# Designing a small protein binder for a Streptomyces Htaa domain

The target is an Htaa domain-containing protein from Streptomyces, and the sequence shown may cover just one of its domains.

Target: MAAAVLAAVPMAGTSTALAPAGAGDPAPRTERTAAASPVGRWALKVSFEGRTYDSTVQFTPGGTAFIVGGGAGSWSRTGDGRFTFRIAEPVWGSQGDYLGRVSVDQSARLTGDTFTSSGVSRQYDADDVLVRSVQAHDTGTRS

Starting binder, 81 residues: MKKITLEEAIKKLEERKKKYPKRKLIFYYKDIETNDFEMFAMTAEEALEKIEKVLEKYDVIIAWKDDGKISQYVLLNPKKK

Modelled complex:
Amino acid sequence: MAAAVLAAVPMAGTSTALAPAGAGDPAPRTERTAAASPVGRWALKVSFEGRTYDSTVQFTPGGTAFIVGGGAGSWSRTGDGRFTFRIAEPVWGSQGDYLGRVSVDQSARLTGDTFTSSGVSRQYDADDVLVRSVQAHDTGTRS
Amino acid sequence: MKKITLEEAIKKLEERKKKYPKRKLIFYYKDIETNDFEMFAMTAEEALEKIEKVLEKYDVIIAWKDDGKISQYVLLNPKKK
Repeated sequence: MAAAVLAAVPMAGTSTALAPAGAGDPAPRTERTAAASPVGRWALKVSFEGRTYDSTVQFTPGGTAFIVGGGAGSWSRTGDGRFTFRIAEPVWGSQGDYLGRVSVDQSARLTGDTFTSSGVSRQYDADDVLVRSVQAHDTGTRS
Repeated sequence: MKKITLEEAIKKLEERKKKYPKRKLIFYYKDIETNDFEMFAMTAEEALEKIEKVLEKYDVIIAWKDDGKISQYVLLNPKKK
């Protein structure tokens, strides 16, 4: 949803990254994982370029992230109360044709039932050419 | 997200191959061990060629938009956990 709002301003061209990353070790658990877990559903306020937009994201225990209304990716714990998430949102034409994607990369800090995050959203056109990047700041409230 | 079997996914992709042979759909896969995630746009024919092999190692999500409605389906790697 956040990246879909960015993509509502039409842009051109795309470039594809195809390689799955290699296997890694399980992340070590911290002593405060229960209090600092992003797992669940979050109502987001996404801010970029002086505008604020609503979105809803869900983080699963298995490390998958979903945006309600389309888009998927992953999240990973990076420290006590800290996590990152990466989501790729497709941009669709009115006839269902693929027009490109927005890649959302956010670094987040969890406090109780809220988080704040910042990062970069990158818009690619249908040929995977990067057409713009914007800094985005999100706040999430557990819903 | 609607979870489906490989058999169900193949049926949907075959239908899309017939109806919209040139239209690209979105094919995501996530490494179940590393949590690395990739998204690709491809035709239904290309997805049919890849999905079974990819599912041997990864979770798969396929998605498209028809008549203003977004469909998004999750296939879990059968050897997960």

The site spans several target strands and their loops, mixing small residues (G70, G71, A72, G73, A88) with ring-bearing ones (F66, P90, W92, Y98). All structures and outcomes here are computed, not measured. Each step makes two replacements in the incumbent, the best binder so far, and is compared with it.

1. Y28R with V74I is predicted to bind much more weakly. On binder strand 1, R28 keeps the tyrosine's contact with target A72 and hydrogen bond to the A88 backbone, and adds a bond to G70. I74 reaches target F66. However, the binder shifts, and its Q72 loses a bond to target G71. A charged side chain may suit this small-residue surface poorly.

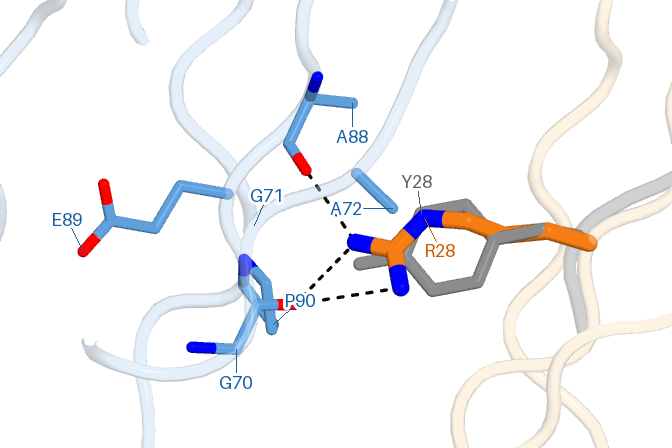
Y28R near target G70, A72 and A88, with the old side chain gray, the new one orange and target residues blue. Dashes in these pictures mark polar contacts in a single prediction; a bond that most other predictions lack is treated as absent in the text.

2. E38S with I70P leaves predicted affinity about the same. Binder position 38 makes no steady contact either way. On strand 4, proline rests on target G69 where isoleucine met W92, suggesting that the original contact is dispensable.

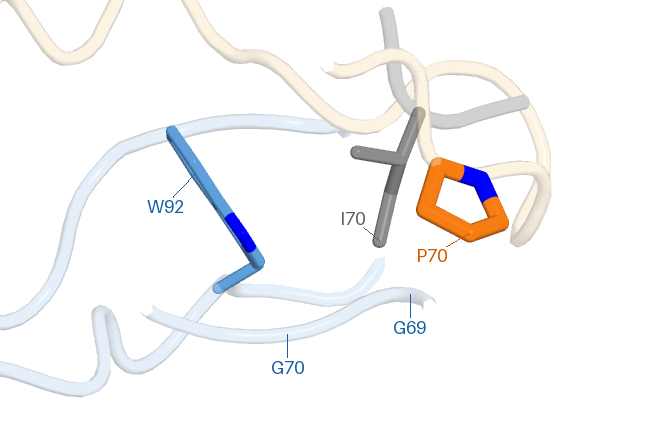
I70P beside target G69, G70 and W92.

3. I26Q with K30S makes binding far less likely, by the model. No reliable pose emerges. Binder I26 lay against target P90, W92 and Y98, a nonpolar patch that probably disfavors an amide. K30 bonded to the target G62 backbone and touched T64, which serine may be too short to reach.

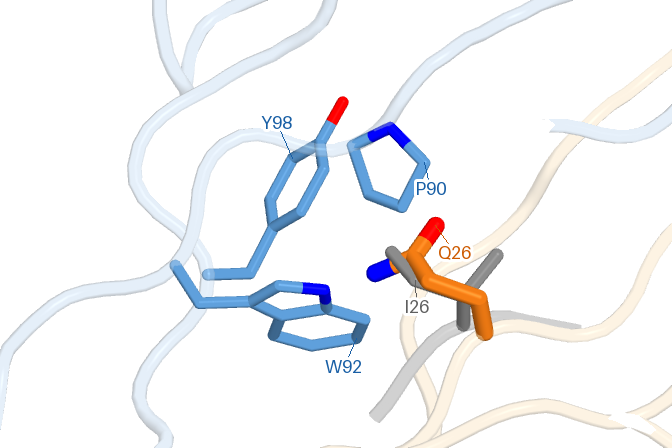
I26Q with target P90, W92 and Y98.

4. Y28E with Y58M is predicted to destabilize the complex greatly. Binder E28 still touches target A72 but lacks the bond to A88, and the shifted binder loses its K30 contacts. Position 58, in a loop, stays off the interface. Both charges tried at 28 accompany large losses, hinting that it needs a neutral ring.

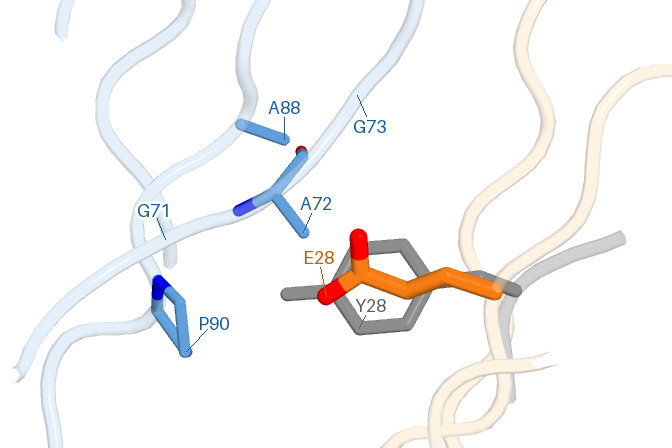
Y28E among target G71, A72, A88 and P90.

5. With E38I and K65M, predicted binding is essentially unchanged. Binder position 38 again makes no steady contact. On strand 3, methionine keeps the lysine's contact with target W92 and adds S94 and G96, while binder N35 loses bonds to target W75 and S76. The chain at 65 seems to matter more than its charge.

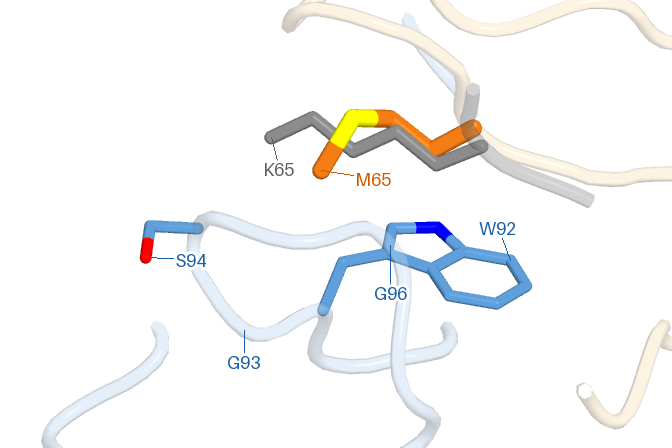
K65M next to target W92, S94 and G96.

6. K30A with I70R is predicted to impair binding severely. The model cannot place the binder confidently. Alanine lacks the polar tip that bonded to target G62, and arginine puts a bulky charge where isoleucine met target W92. Either could be responsible.

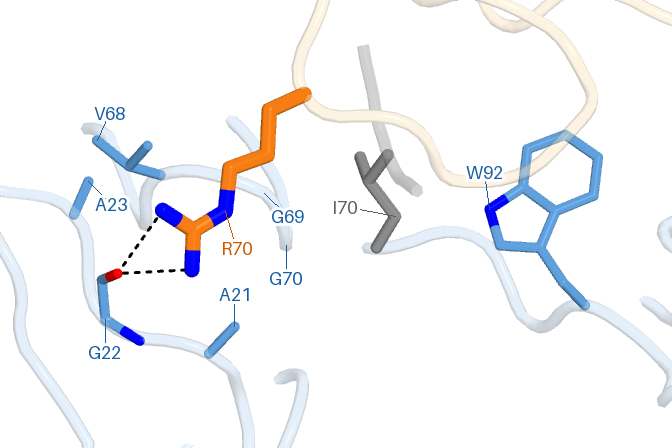
I70R near target V68, G69, G70 and W92.

7. Predicted affinity decreases with D36H and A41Y. Both lie on binder strand 2, where 36 has no steady partner and 41 still touches target Y98. The larger ring may push the binder aside: its R23 loses a bond to target Q95, and its I61 moves from target F66 to A72.

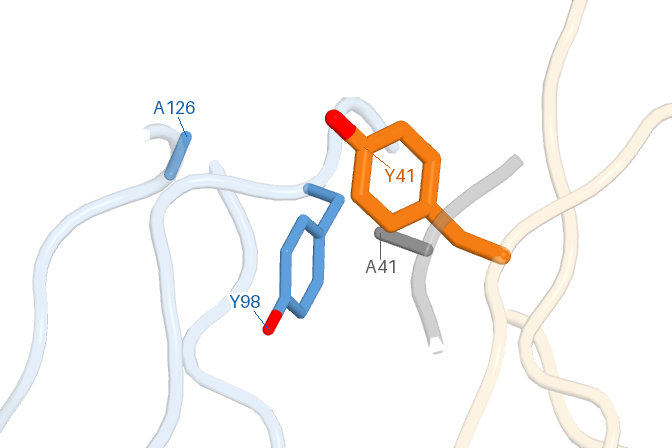
A41Y beside target Y98 and A126.

8. R23Q with T34Q is predicted to bind more weakly. Binder Q23 preserves the loop's hydrogen bond to the target Q95 backbone, and position 34 remains out of contact. In the shifted pose, binder N35 loses its bond to target W75 while D36 gains a salt bridge to target R86. These exchanges do not clearly explain the decline.

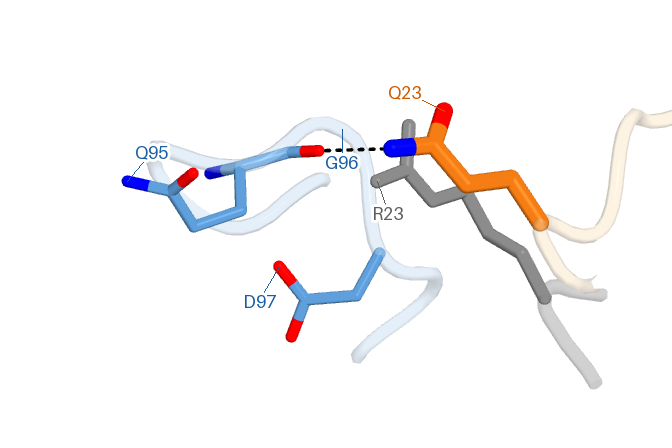
R23Q by target Q95, G96 and D97.

9. M1K with I26V is predicted to bind much more tightly. Binder K1 touches target F66 as methionine did, and V26 retains P90, W92 and Y98. The binder resettles, adding a bond from its Y28 to target G70 and contacts from F37 to target S74 and Q72 to target F66. Valine, one carbon smaller, may allow closer seating, though its effect is not isolated. Both replacements enter the incumbent.

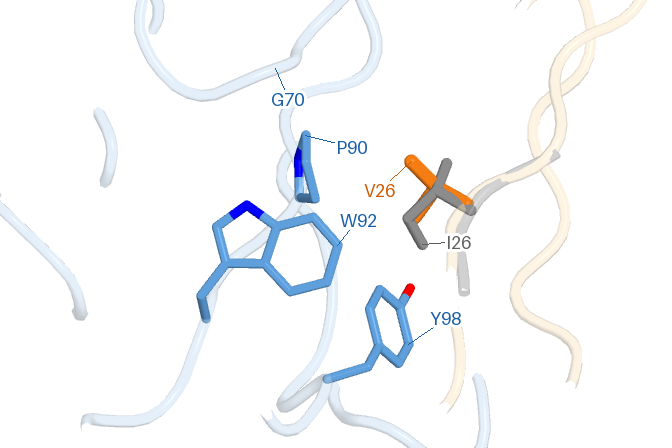
I26V with target G70, P90, W92 and Y98.

10. F37L with I70L makes little difference to predicted affinity. Binder L37 keeps target G73 but gives up A72 and S74, while position 70 moves from target G69 to G70. Two hydrogen bonds to G70 also disappear, and binder M39 gains target P90. Both positions appear to tolerate another nonpolar side chain.

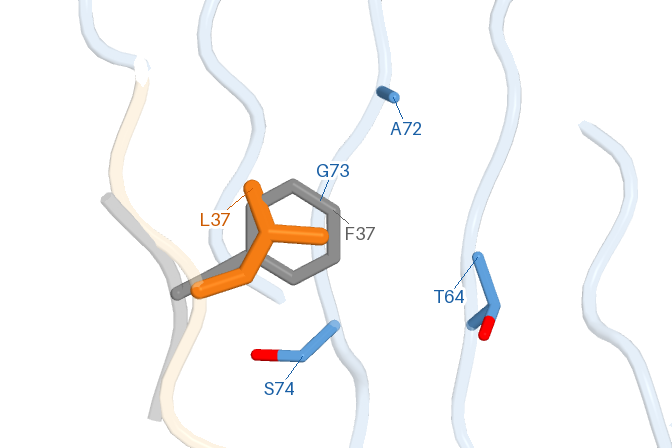
F37L over target T64, A72, G73 and S74.

11. Y29G with W64K is predicted to destabilize the complex substantially. Binder position 29 has no steady target contact, and 64 only grazes target W92 before and after. Removing two aromatics may loosen the binder's own fold, which would fit the shifted pose and the lost bonds from binder N35 to target S74 and W75.

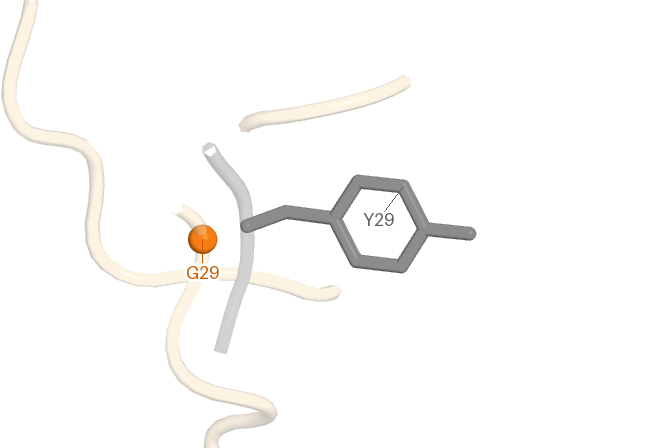
Y29G, with no target residue close enough to draw.

12. Predicted affinity drops sharply with R23D and Q72S. Binder D23 loses the bond to target Q95. On strand 4, Q72 touched target F66 and G70 and bonded to the G70 and G71 backbone, whereas serine makes no steady contact. Both new side chains probably lack the reach, and aspartate has no side-chain hydrogen to donate.

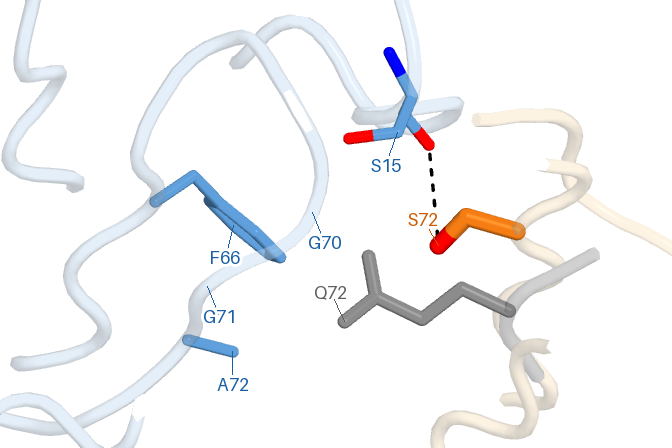
Q72S near target F66, G70, G71 and A72.

13. K30S with N35Y is less likely to bind, by the model. Binder K30 bonded to target G62 and T64, and N35 to S74 and W75. Neither replacement keeps a steady contact, and a new salt bridge from binder D36 to target R86 apparently fails to compensate.

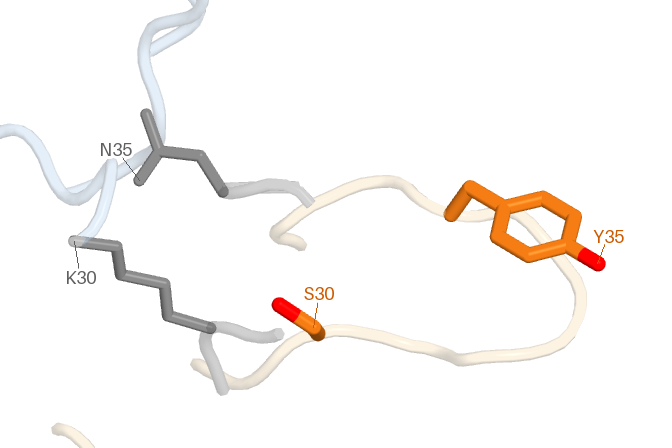
N35Y and K30S, with the old binder laid onto the new pose and no target residue close enough to draw.

14. K30L with A41L is predicted to impair binding markedly. Binder L30 touches target T64 but cannot make the lysine's hydrogen bonds. L41 still meets target Y98, while binder F37 leaves target A72 for R86, I87 and A88. As in step 7, extra bulk at 41 may disturb the fit.

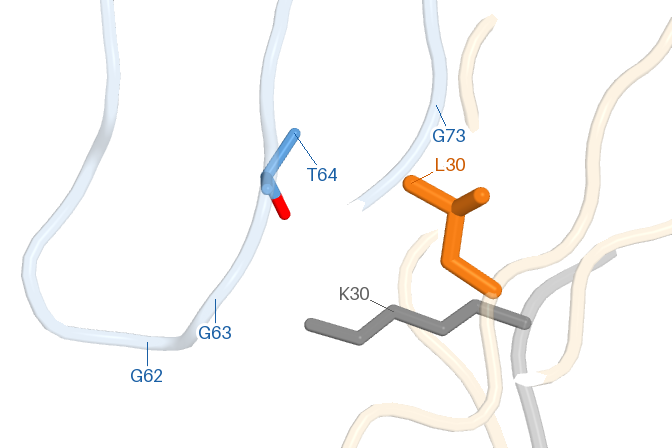
K30L beside target G62, G63 and T64.

15. Y28F with F37Y is predicted to stabilize the complex. Binder F28 stays against target G71 and A72 without the tyrosine's hydrogen bonds, so the ring appears to be what matters. Y37 touches target T64 and G73, and its backbone bonds to S74 as N35 lets go. Binder D36 gains the salt bridge to target R86, and M39 reaches target P90. Neither replacement can be credited alone, and both join the incumbent.

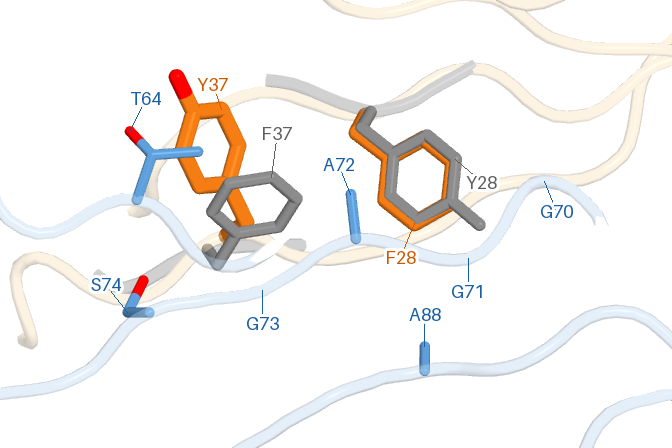
Y28F and F37Y near target T64, G71, A72, G73 and S74, with the old binder laid onto the new pose.

16. V74G with K81N is predicted to bind far more weakly. Binder V74 rested on target F66, a contact glycine cannot keep, while terminal position 81 stays off the interface. Binder Y37, I61 and A63 each lose a contact too, suggesting that glycine both leaves a gap and loosens strand 4.

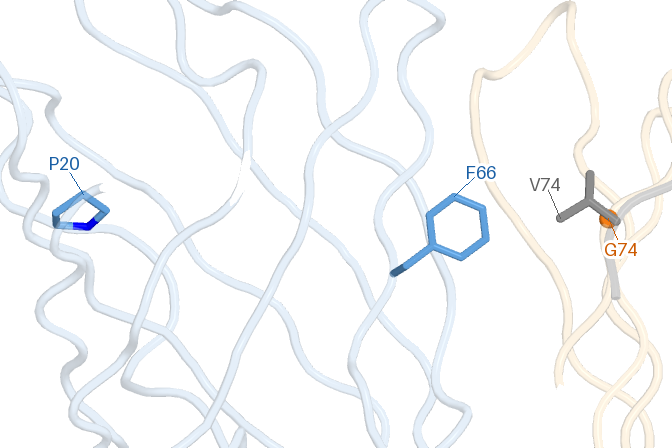
V74G next to target P20 and F66.

The best design comes from step 15 and carries M1K, I26V, Y28F and F37Y. It is predicted to bind much more tightly than the start, with a confidently modelled interface.

Final binder: KKKITLEEAIKKLEERKKKYPKRKLVFFYKDIETNDYEMFAMTAEEALEKIEKVLEKYDVIIAWKDDGKISQYVLLNPKKK

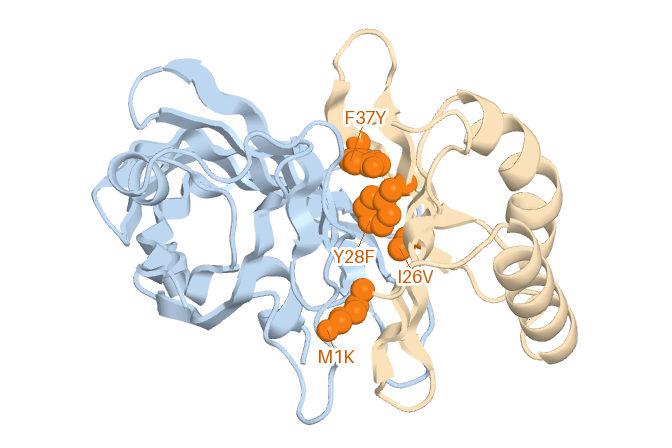
The final complex, with the target pale blue, the binder pale orange and side chains that differ from the start as orange spheres.

The predictions favor a closely fitted, largely nonpolar sheet face, although paired replacements leave individual roles uncertain. Binder position 26 suits a compact hydrophobic residue against target P90, W92 and Y98, flanked by M39 and a small A41. Position 28 suits a neutral aromatic over target G71 and A72, and 37 a tyrosine over T64 and G73. Binder I61 and V74 provide nonpolar cover for target F66, while positions 65 and 70 allow some variety.

The favored polar contacts come from long hydrogen-bond donors, binder R23 to the target Q95 backbone and Q72 to G70 and G71, alongside the salt bridge from binder D36 to target R86. The predictions argue against charge at binder positions 28 and 70, an amide at 26, bulk at 41, shortening 23 or 72, glycine at 74, and stripping the aromatics at 29 and 64. Binder K30 is also worth keeping: it is not among the final contacts, but every pair that replaced it is predicted to bind more weakly.